Engineer: The target is a RidA family protein from Streptomyces: MPSTLGRVRSVGRGFRAEVVSGHTRTLYCSGQTAMDAEGKPQHEGDMAAQLALSLDNLEAVLGEAGMSLANLVRLNVYTTDVDRLFPHYGVLAARLGAAGVAPATTMLGVARLAVPGQLVELEGTAVA

The starting nanobody, numbered sequentially along its chain, is: EVQLVESGGGLVQAGGSLRLSCVASGINIRDRYLAWYRQPPGNERDWVATITRDKLQYADSVKGRFTVSRDNAKNTLYLQMNSLEPEDTATYYCWDFFTEIWGQGTLVTVSS

Modelled complex:
Amino acid sequence: MPSTLGRVRSVGRGFRAEVVSGHTRTLYCSGQTAMDAEGKPQHEGDMAAQLALSLDNLEAVLGEAGMSLANLVRLNVYTTDVDRLFPHYGVLAARLGAAGVAPATTMLGVARLAVPGQLVELEGTAVA
Amino acid sequence: EVQLVESGGGLVQAGGSLRLSCVASGINIRDRYLAWYRQPPGNERDWVATITRDKLQYADSVKGRFTVSRDNAKNTLYLQMNSLEPEDTATYYCWDFFTEIWGQGTLVTVSS
């Protein structure tokens, strides 16, 4: 029988960290951006829509491994404009909350993403 | 342990006002990036307002009607809501960016 996944612990000082135990598989996801199923960039200039589709694509990658958003333990958020992303970040946080998960998260501003027109990229690490 | 506890929700007629409170513990709100979100019945959670060290931001739907503020002495975040409309009906949540902890929410109902 698979062991019960043990996770989610705040380790103080207003910052979250997470200890994970009881898992047997680790998934390292490549960064996900707002691409359609054919790999074409979508929603140019629309930070909120790009964030939503990037998360949809991350969820699809998780699904291919037999996982879901509930399995995320680490999330890196890369954006070309932190101030512009911040008002829409709650959409991401709400979807993760609905899945019962609060992965340890870092958000960084970067000069640009690899694909022209992309404003945000999500890199997930998941366990099961 | 970090906790955020919202209060001040209730039933109010359109055109009325309410002030929501979010009492924080385990963090000092003085330097925190904090936000208000709301979840209308049957809908996704929407951003309302953000307060950082030196910036206030508001969703277009609430600009001019809602004001976010903090009282550092009480370690409390406020959302003053004026000129309320039925579309403002939602559960309102306080959120801390760095811990990503949500409060439990407080229900606001705006009747016609």
């Amino acid at each position: 029988m698979p062991s019960t996944l043990g996770r989610v612990r705040s380790v103080g000082r207003g910052f979250r960290a997470e200890v994970v135990s009881g898992h047997t598989r680790t998934l390292y996801c490549s960064g996900q951006t707002a691409m359609d199923a054919e790999g074409k960039p979508q929603h140019e200039g629309d930070m909120a829509a790009q964030l939503a589709l990037s998360l949809d694509n991350l969820e699809a990658v998780l699904g291919e491994a037999g996982m879901s958003l509930a399995n995320l333990v680490r999330l890196n958020v890369y954006t070309t404009d932190v101030d512009r992303l911040f008002p829409h970040y709650g959409v991401l946080a709400a979807r993760l909350g609905a899945a019962g998960v609060a992965p340890a998260t870092t958000m960084l501003g970067v000069a640009r993403l690899a694909v022209p027109g992309q404003l945000v990229e999500l890199e997930g690490t998941a366990v099961a | 342990e970090v906790q955020l506890v919202e209060s001040g929700g209730g039933l109010v007629q359109a055109g009325g006002s309410l002030r929501l409170s979010c009492v924080a513990s385990g963090i000092n709100i003085r330097d925190r990036y904090l936000a208000w979100y709301r979840q209308p019945p049957g809908n996704e959670r929407d951003w309302v307002a953000t307060i950082t060290r030196d910036k206030l931001q508001y969703a277009d739907s609430v600009k001019g009607r809602f004001t976010v503020s903090r009282d550092n002495a009480k370690n409390t975040l406020y959302l003053q809501m004026n000129s309320l409309e039925p579309e403002d009906t939602a559960t309102y949540y306080c959120w801390d960016f760095f811990t990503e902890i949500w409060g439990q929410g407080t229900l606001v109902t705006v009747s016609s």

Analyst: Every structure and outcome here is a computed prediction, not a laboratory measurement.

Engineer: The first trial is R32L+F97I, in the binder's CDR1 and CDR3. What happens?

Analyst: Predicted affinity is lower. Binder Arg32 hydrogen-bonds to the backbone of target Gly14, while binder Phe97 rests against target Phe86, Tyr89 and Met107. The variant has no reliable placement. Leucine's side chain cannot make that hydrogen bond, which may matter, but the edits aren't separated.

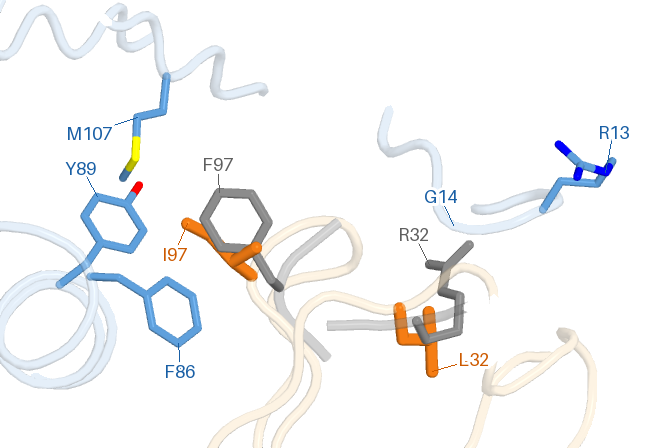
R32L+F97I near target Gly14, Phe86, Tyr89 and Met107, with old side chains gray, new ones orange and target residues blue. Each close-up shows one of several predicted models, with close polar atoms joined by dashes; the text counts only contacts that most of the models share.

Engineer: What about R32F+F97R at the same positions?

Analyst: The calculation disfavors it, and the binding geometry is uncertain. Phenylalanine also lacks a donor for target Gly14, and arginine would bring charge to a largely hydrophobic patch. Either could be costly.

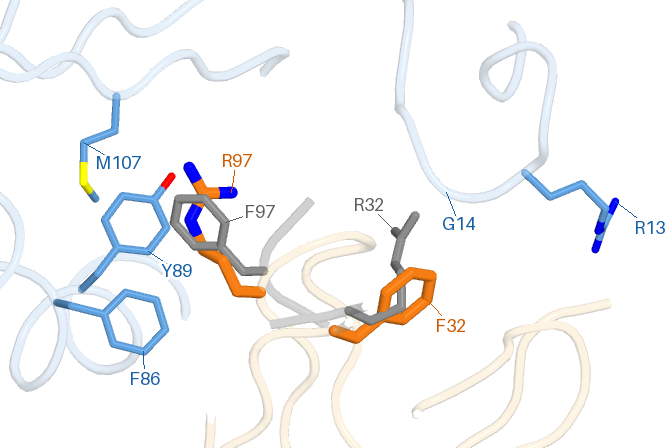
R32F+F97R with target Gly14, Phe86, Tyr89 and Met107.

Engineer: And T50W+Q57M, in CDR2?

Analyst: Predicted affinity is about the same. Binder Thr50 lies against target Phe86, and binder Gln57 only grazes target Asp83 and Pro87. The larger, more hydrophobic replacements can't be placed with confidence, so contacts don't explain the tie. The starting design remains the baseline.

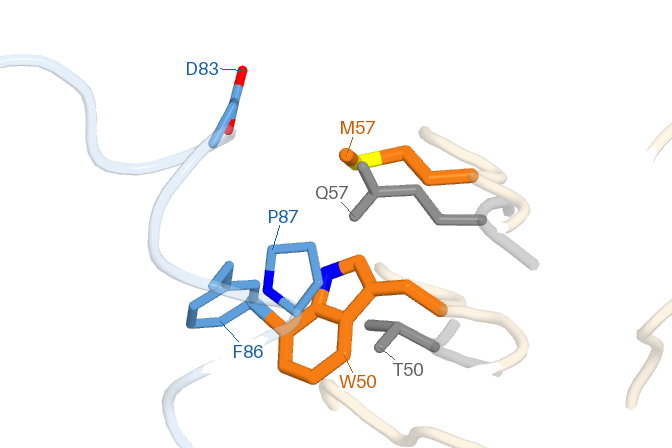
T50W+Q57M beside target Asp83, Phe86 and Pro87.

Engineer: How does I27T+F97Y fare?

Analyst: It is computed to be roughly neutral, so the baseline stays. In CDR1, Thr27 gives up isoleucine's faint touch on target Gly14. Binder Tyr97 keeps phenylalanine's contacts with target Phe86, Tyr89 and Met107, though binder Glu100 stops leaning on Tyr89. The added hydroxyl seems tolerated without finding a partner.

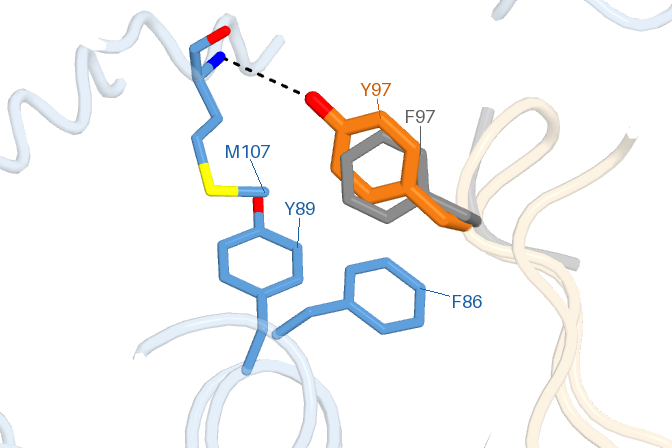
F97Y among target Phe86, Tyr89 and Met107.

Engineer: Next is Y33I+T99E+E100Y, with one edit in CDR1 and two in CDR3.

Analyst: Predicted affinity is higher, and this becomes the baseline. Binder Ile33 keeps tyrosine's contact with target Phe86. Binder Thr99 touches target Gly14 and makes a backbone hydrogen bond to Arg16; Glu99 instead forms salt bridges with target Arg9 and Arg16.

Binder Glu100 pairs with Arg16 and hydrogen-bonds to target Tyr89. Tyr100 hydrogen-bonds to target Tyr89 and Thr105 and nestles against both, along with Ala93, Leu96, Ala102 and Pro103. Binder Gln57 also gains a hydrogen bond to the backbone of target Asp83. Moving the acid over plausibly preserves charge pairing while letting a ring fill a mostly nonpolar pocket, though no edit can be credited alone.

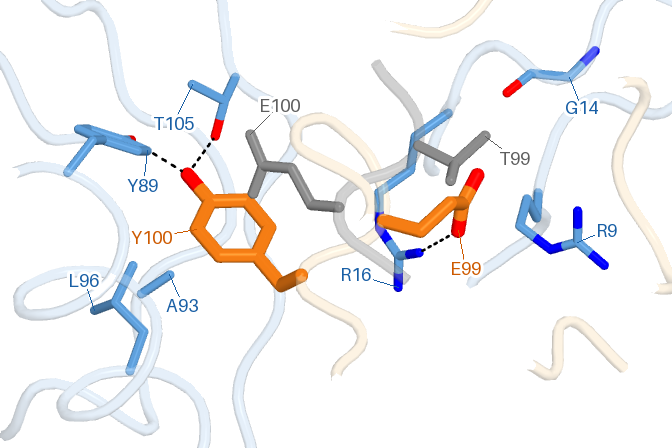
T99E and E100Y with target Arg9, Arg16, Tyr89, Ala93, Leu96 and Thr105.

Engineer: From there, what does T50V+F97P+E99Q do?

Analyst: It is strongly disfavored by the calculation, with no dependable pose. Glutamine removes the charge that pairs binder Glu99 with the target's arginines. Proline removes the ring at binder position 97 and constrains CDR3, which may distort the loop. Valine's effect beside target Phe86 can't be separated from these.

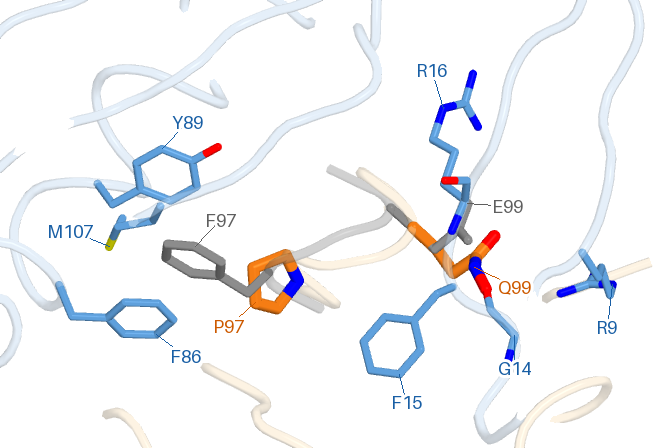
F97P and E99Q near target Arg9, Arg16, Phe86, Tyr89 and Met107.

Engineer: What about R32F+T52Y+F97Y?

Analyst: Predicted affinity is much lower, and the complex is poorly defined. Tyrosine at binder position 97 seemed tolerated earlier, so suspicion falls on the others. Phe32 cannot donate arginine's hydrogen bond to target Gly14, and Tyr52 adds bulk in CDR2 where threonine just brushes target Phe86.

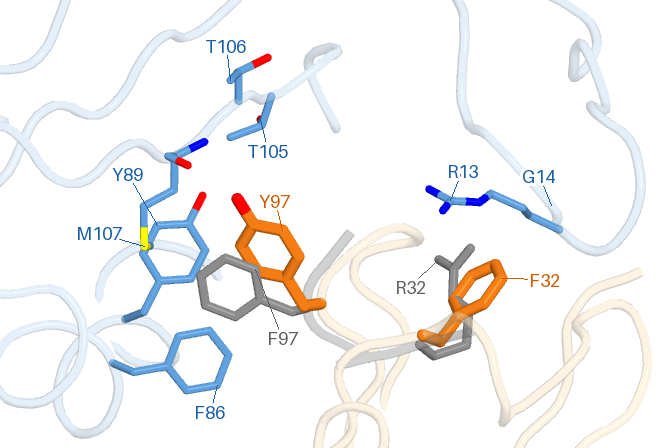
R32F and F97Y with target Gly14, Phe86, Tyr89 and Met107.

Engineer: How about D31N+Y100E?

Analyst: That is computed to be unfavorable. Binder Asp31, in CDR1, has no stable target contact, whereas Tyr100 fills the pocket by target Tyr89 and Thr105. The new arrangement is uncertain, but losing the ring and restoring an acid next to binder Glu99 is the likelier cause.

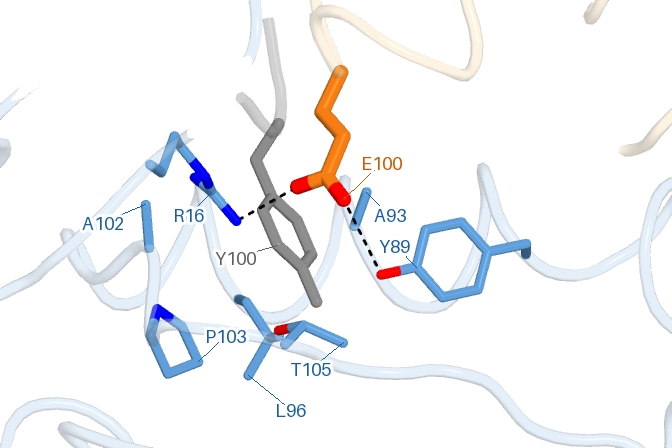
Y100E near target Tyr89, Ala93, Leu96, Pro103 and Thr105.

Engineer: And F97T+F98Y, neighbors in CDR3?

Analyst: The calculation strongly disfavors the pair and finds no convincing placement. Threonine offers less nonpolar surface to target Phe86, Tyr89 and Met107. Tyrosine adds a hydroxyl where binder Phe98 meets target Phe15. Both make a hydrophobic stretch more polar, which may be the problem.

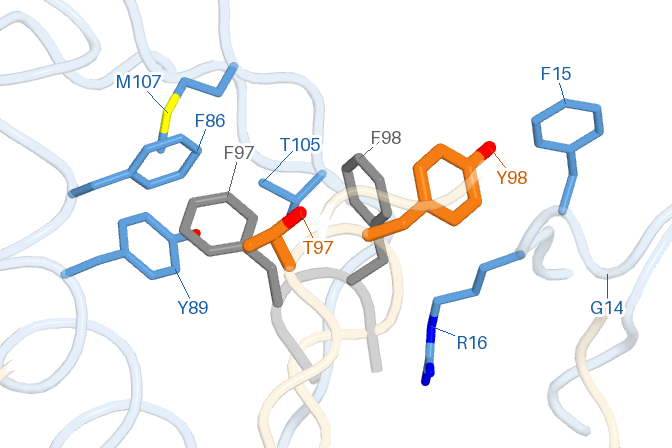
F97T+F98Y with target Phe15, Phe86, Tyr89 and Met107.

Engineer: What comes of F98S+Y100F?

Analyst: Predicted affinity is far lower, with the pose unresolved. Serine removes the binder ring that meets target Phe15. Phenylalanine keeps a ring at binder position 100 but lacks the hydroxyl for hydrogen bonding near target Tyr89 and Thr105. The trial can't tell us what that hydroxyl alone is worth.

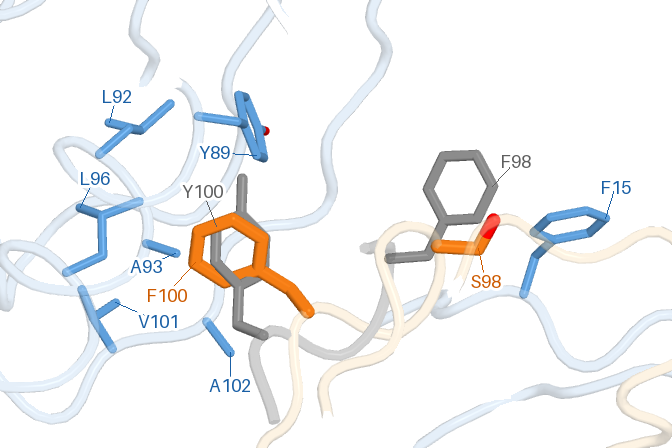
F98S+Y100F near target Phe15, Tyr89, Ala93 and Leu96.

Engineer: Now D31Y+T50L+F97G, one edit in each CDR.

Analyst: It is computed to be very unfavorable, and no trustworthy pose emerges. Glycine leaves no side chain for target Phe86, Tyr89 and Met107 and loosens the loop, a plausible cause. The extra bulk at binder position 31, and at 50 beside Phe86, could also contribute.

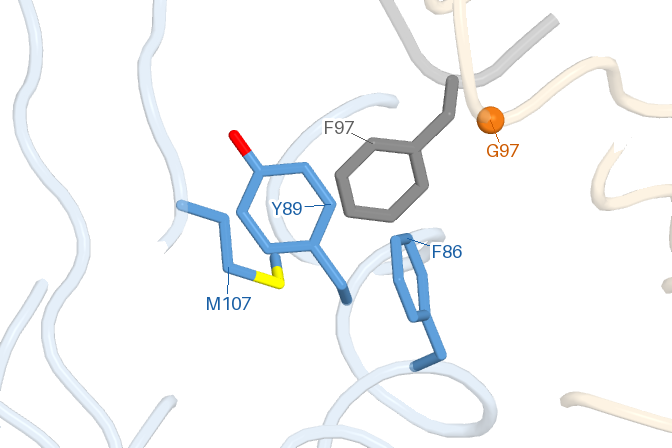
F97G beside target Phe86, Tyr89 and Met107.

Engineer: What about W95S+Y100S?

Analyst: Predicted affinity is lower. Binder Trp95, at the base of CDR3, covers Tyr89, Gly90 and Ala93 on the target's helix, and binder Tyr100 fills the adjoining pocket. The variant's placement is uncertain, but serines probably leave that surface uncovered.

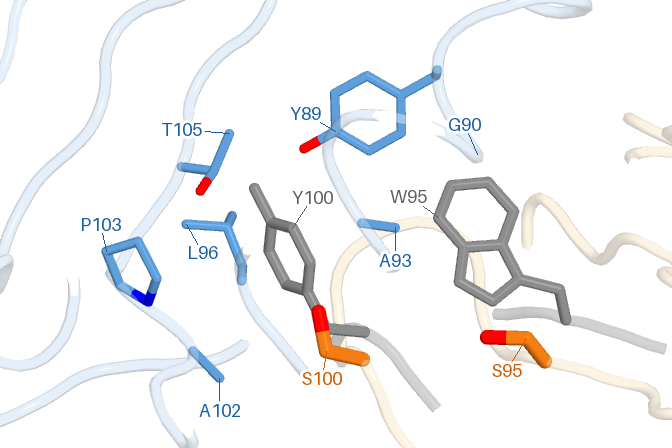
W95S+Y100S with target Tyr89, Gly90, Ala93, Leu96 and Thr105.

Engineer: And R30S+Q57S?

Analyst: The calculation disfavors it by a wide margin and yields no clear pose. Binder Gln57 lies against target Asp83 and hydrogen-bonds to its backbone, which serine may be too short to reach. Binder Arg30, in CDR1, has no steady target contact, but an indirect role is possible. Contacts don't fully explain so large a drop.

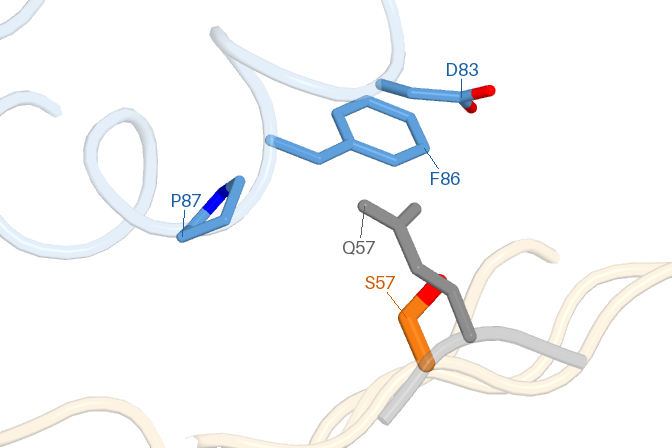
Q57S near target Asp83, Phe86 and Pro87.

Engineer: How does D31L+F97I fare?

Analyst: It is favored by the calculation and becomes the baseline. Binder Leu31 skims target Gly12, Arg13 and Phe15, where aspartate makes no lasting contact. Binder Ile97 keeps target Phe86 and Tyr89 but lets go of Met107, and binder Phe98 shifts from target Phe15 onto Met107. Binder Glu99 loses its salt bridge with target Arg9.

A compact hydrophobe may let CDR3 settle differently, though the contacts don't clearly explain the gain. F97I also appeared in the first trial, which hints that R32L was the liability there, although the baselines differ.

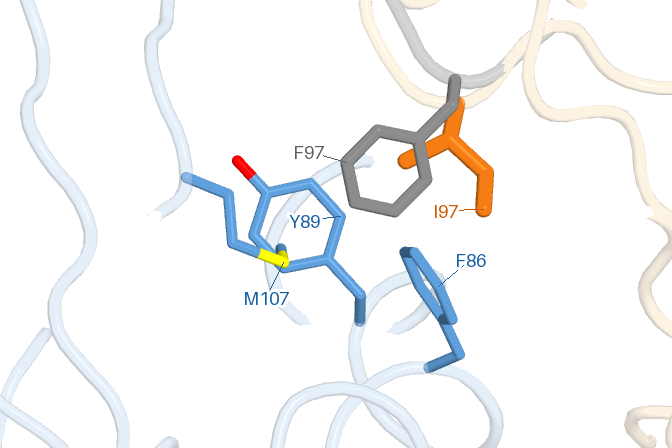
F97I against target Phe86, Tyr89 and Met107.

Engineer: What does E99W+Y100D do?

Analyst: Predicted affinity is much lower, without a settled pose. In this baseline binder Glu99 has a salt bridge with target Arg7, which tryptophan cannot make. Aspartate replaces the binder's Tyr100 ring with a short, charged group that probably suits the pocket poorly.

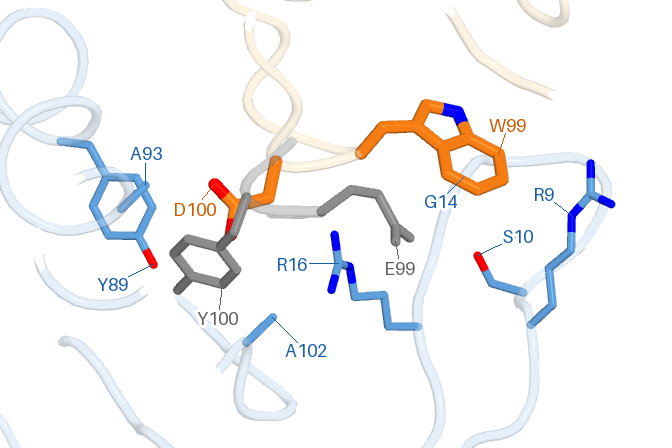
E99W+Y100D near target Arg9, Arg16, Tyr89, Ala93 and Ala102.

Engineer: And T50L+Y100D?

Analyst: This is computed to be strongly unfavorable, again with uncertain geometry. Binder Glu99 is retained, so keeping that acid isn't enough. Losing Tyr100's contacts around target Tyr89 and Thr105 is a likely cause, but leucine beside target Phe86 has appeared only in disfavored designs and may share the blame.

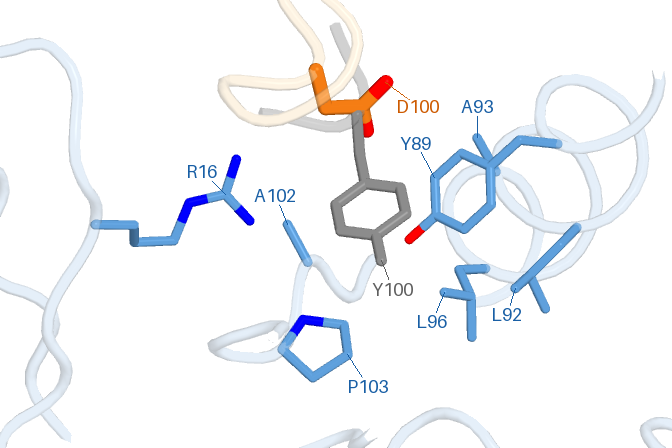
Y100D with target Tyr89, Ala93, Leu96, Ala102 and Pro103.

Engineer: What about T50I+F98L?

Analyst: Predicted affinity is higher, making this the baseline. Binder Ile50 keeps threonine's contact with target Phe86 and extends to Pro87. Binder Phe98 by now touches target Tyr89, Thr105 and Met107; leucine retains Tyr89 and Met107. Binder Glu99 loses its salt bridge with target Arg7 and gains a hydrogen bond to the backbone of Arg16.

Isoleucine keeps threonine's branching while adding nonpolar surface, which may suit that spot. Valine and leucine came with other disruptive-looking edits, so we can't rank them against it.

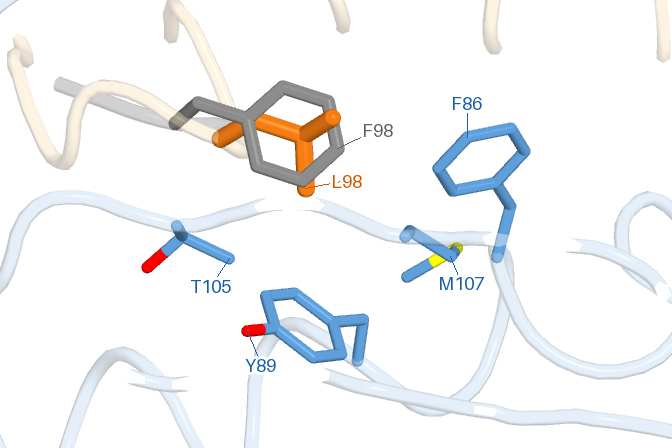
F98L beside target Phe86, Tyr89, Thr105 and Met107.

Engineer: And L31N+R53P?

Analyst: The calculation favors it, and both edits are kept. Binder Asn31 gives up leucine's light touch on target Phe15. At position 53 in CDR2, neither arginine nor proline holds a target contact, and binder Glu99 loses its salt bridge with target Arg16. The contacts don't explain the improvement, though proline might stiffen CDR2 helpfully.

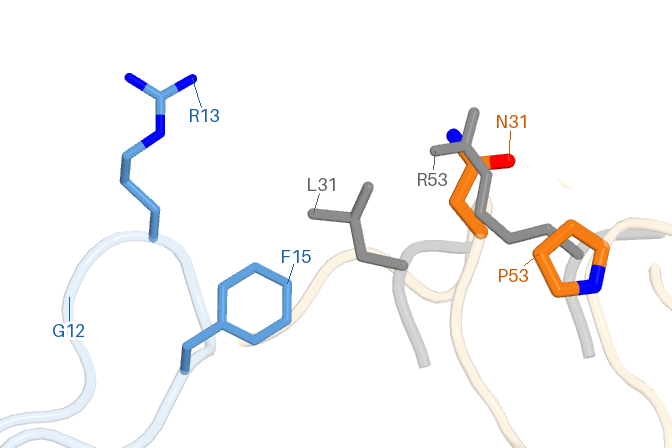
L31N+R53P with target Gly12, Arg13 and Phe15.

Engineer: Which design comes out best overall?

Analyst: That last one, which carries D31N+Y33I+T50I+R53P+F97I+F98L+T99E+E100Y relative to the start. Its predicted affinity is far higher than the starting design's, and its interface is modelled with confidence.

Its sequence is: EVQLVESGGGLVQAGGSLRLSCVASGINIRNRILAWYRQPPGNERDWVAIITPDKLQYADSVKGRFTVSRDNAKNTLYLQMNSLEPEDTATYYCWDILEYIWGQGTLVTVSS

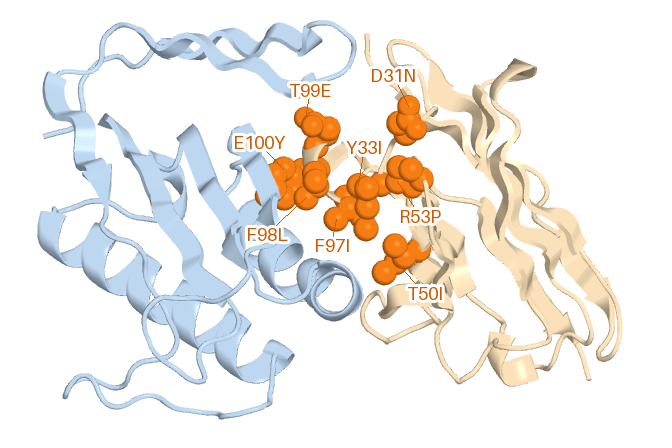
The whole final complex, with the target pale blue, the binder pale orange and side chains that differ from the start as orange spheres.

Engineer: So what does this target want from a binder?

Analyst: The predictions favor hydrophobic coverage of the target's helical face. Binder Ile33, Ile50 and Ile97 gather around target Phe86, framework Trp47 meets Pro87, and Trp95 covers Tyr89, Gly90 and Ala93. Binder Leu98 meets target Met107, so positions 97 and 98 seem to need nonpolar bulk but not necessarily rings. At binder position 100, the predictions favor tyrosine, whose ring fills the pocket by target Leu96 and Pro103 while it hydrogen-bonds to Tyr89 and Thr105.

They also favor polar anchors around that core: binder Arg32 to the backbone of target Gly14, Tyr37 to that of Gly90, and Lys55 and Gln57 to Asp83. Binder Glu99 ends up hydrogen-bonded to the backbone of target Arg16, and its shifting salt bridges look less essential.

The patterns to avoid, all inferred from combined edits, are replacing binder Arg32 or Tyr100, shrinking Trp95 or Gln57 to serine, and putting glycine, proline, or a small polar or charged side chain into the hydrophobic stretch at 97 and 98.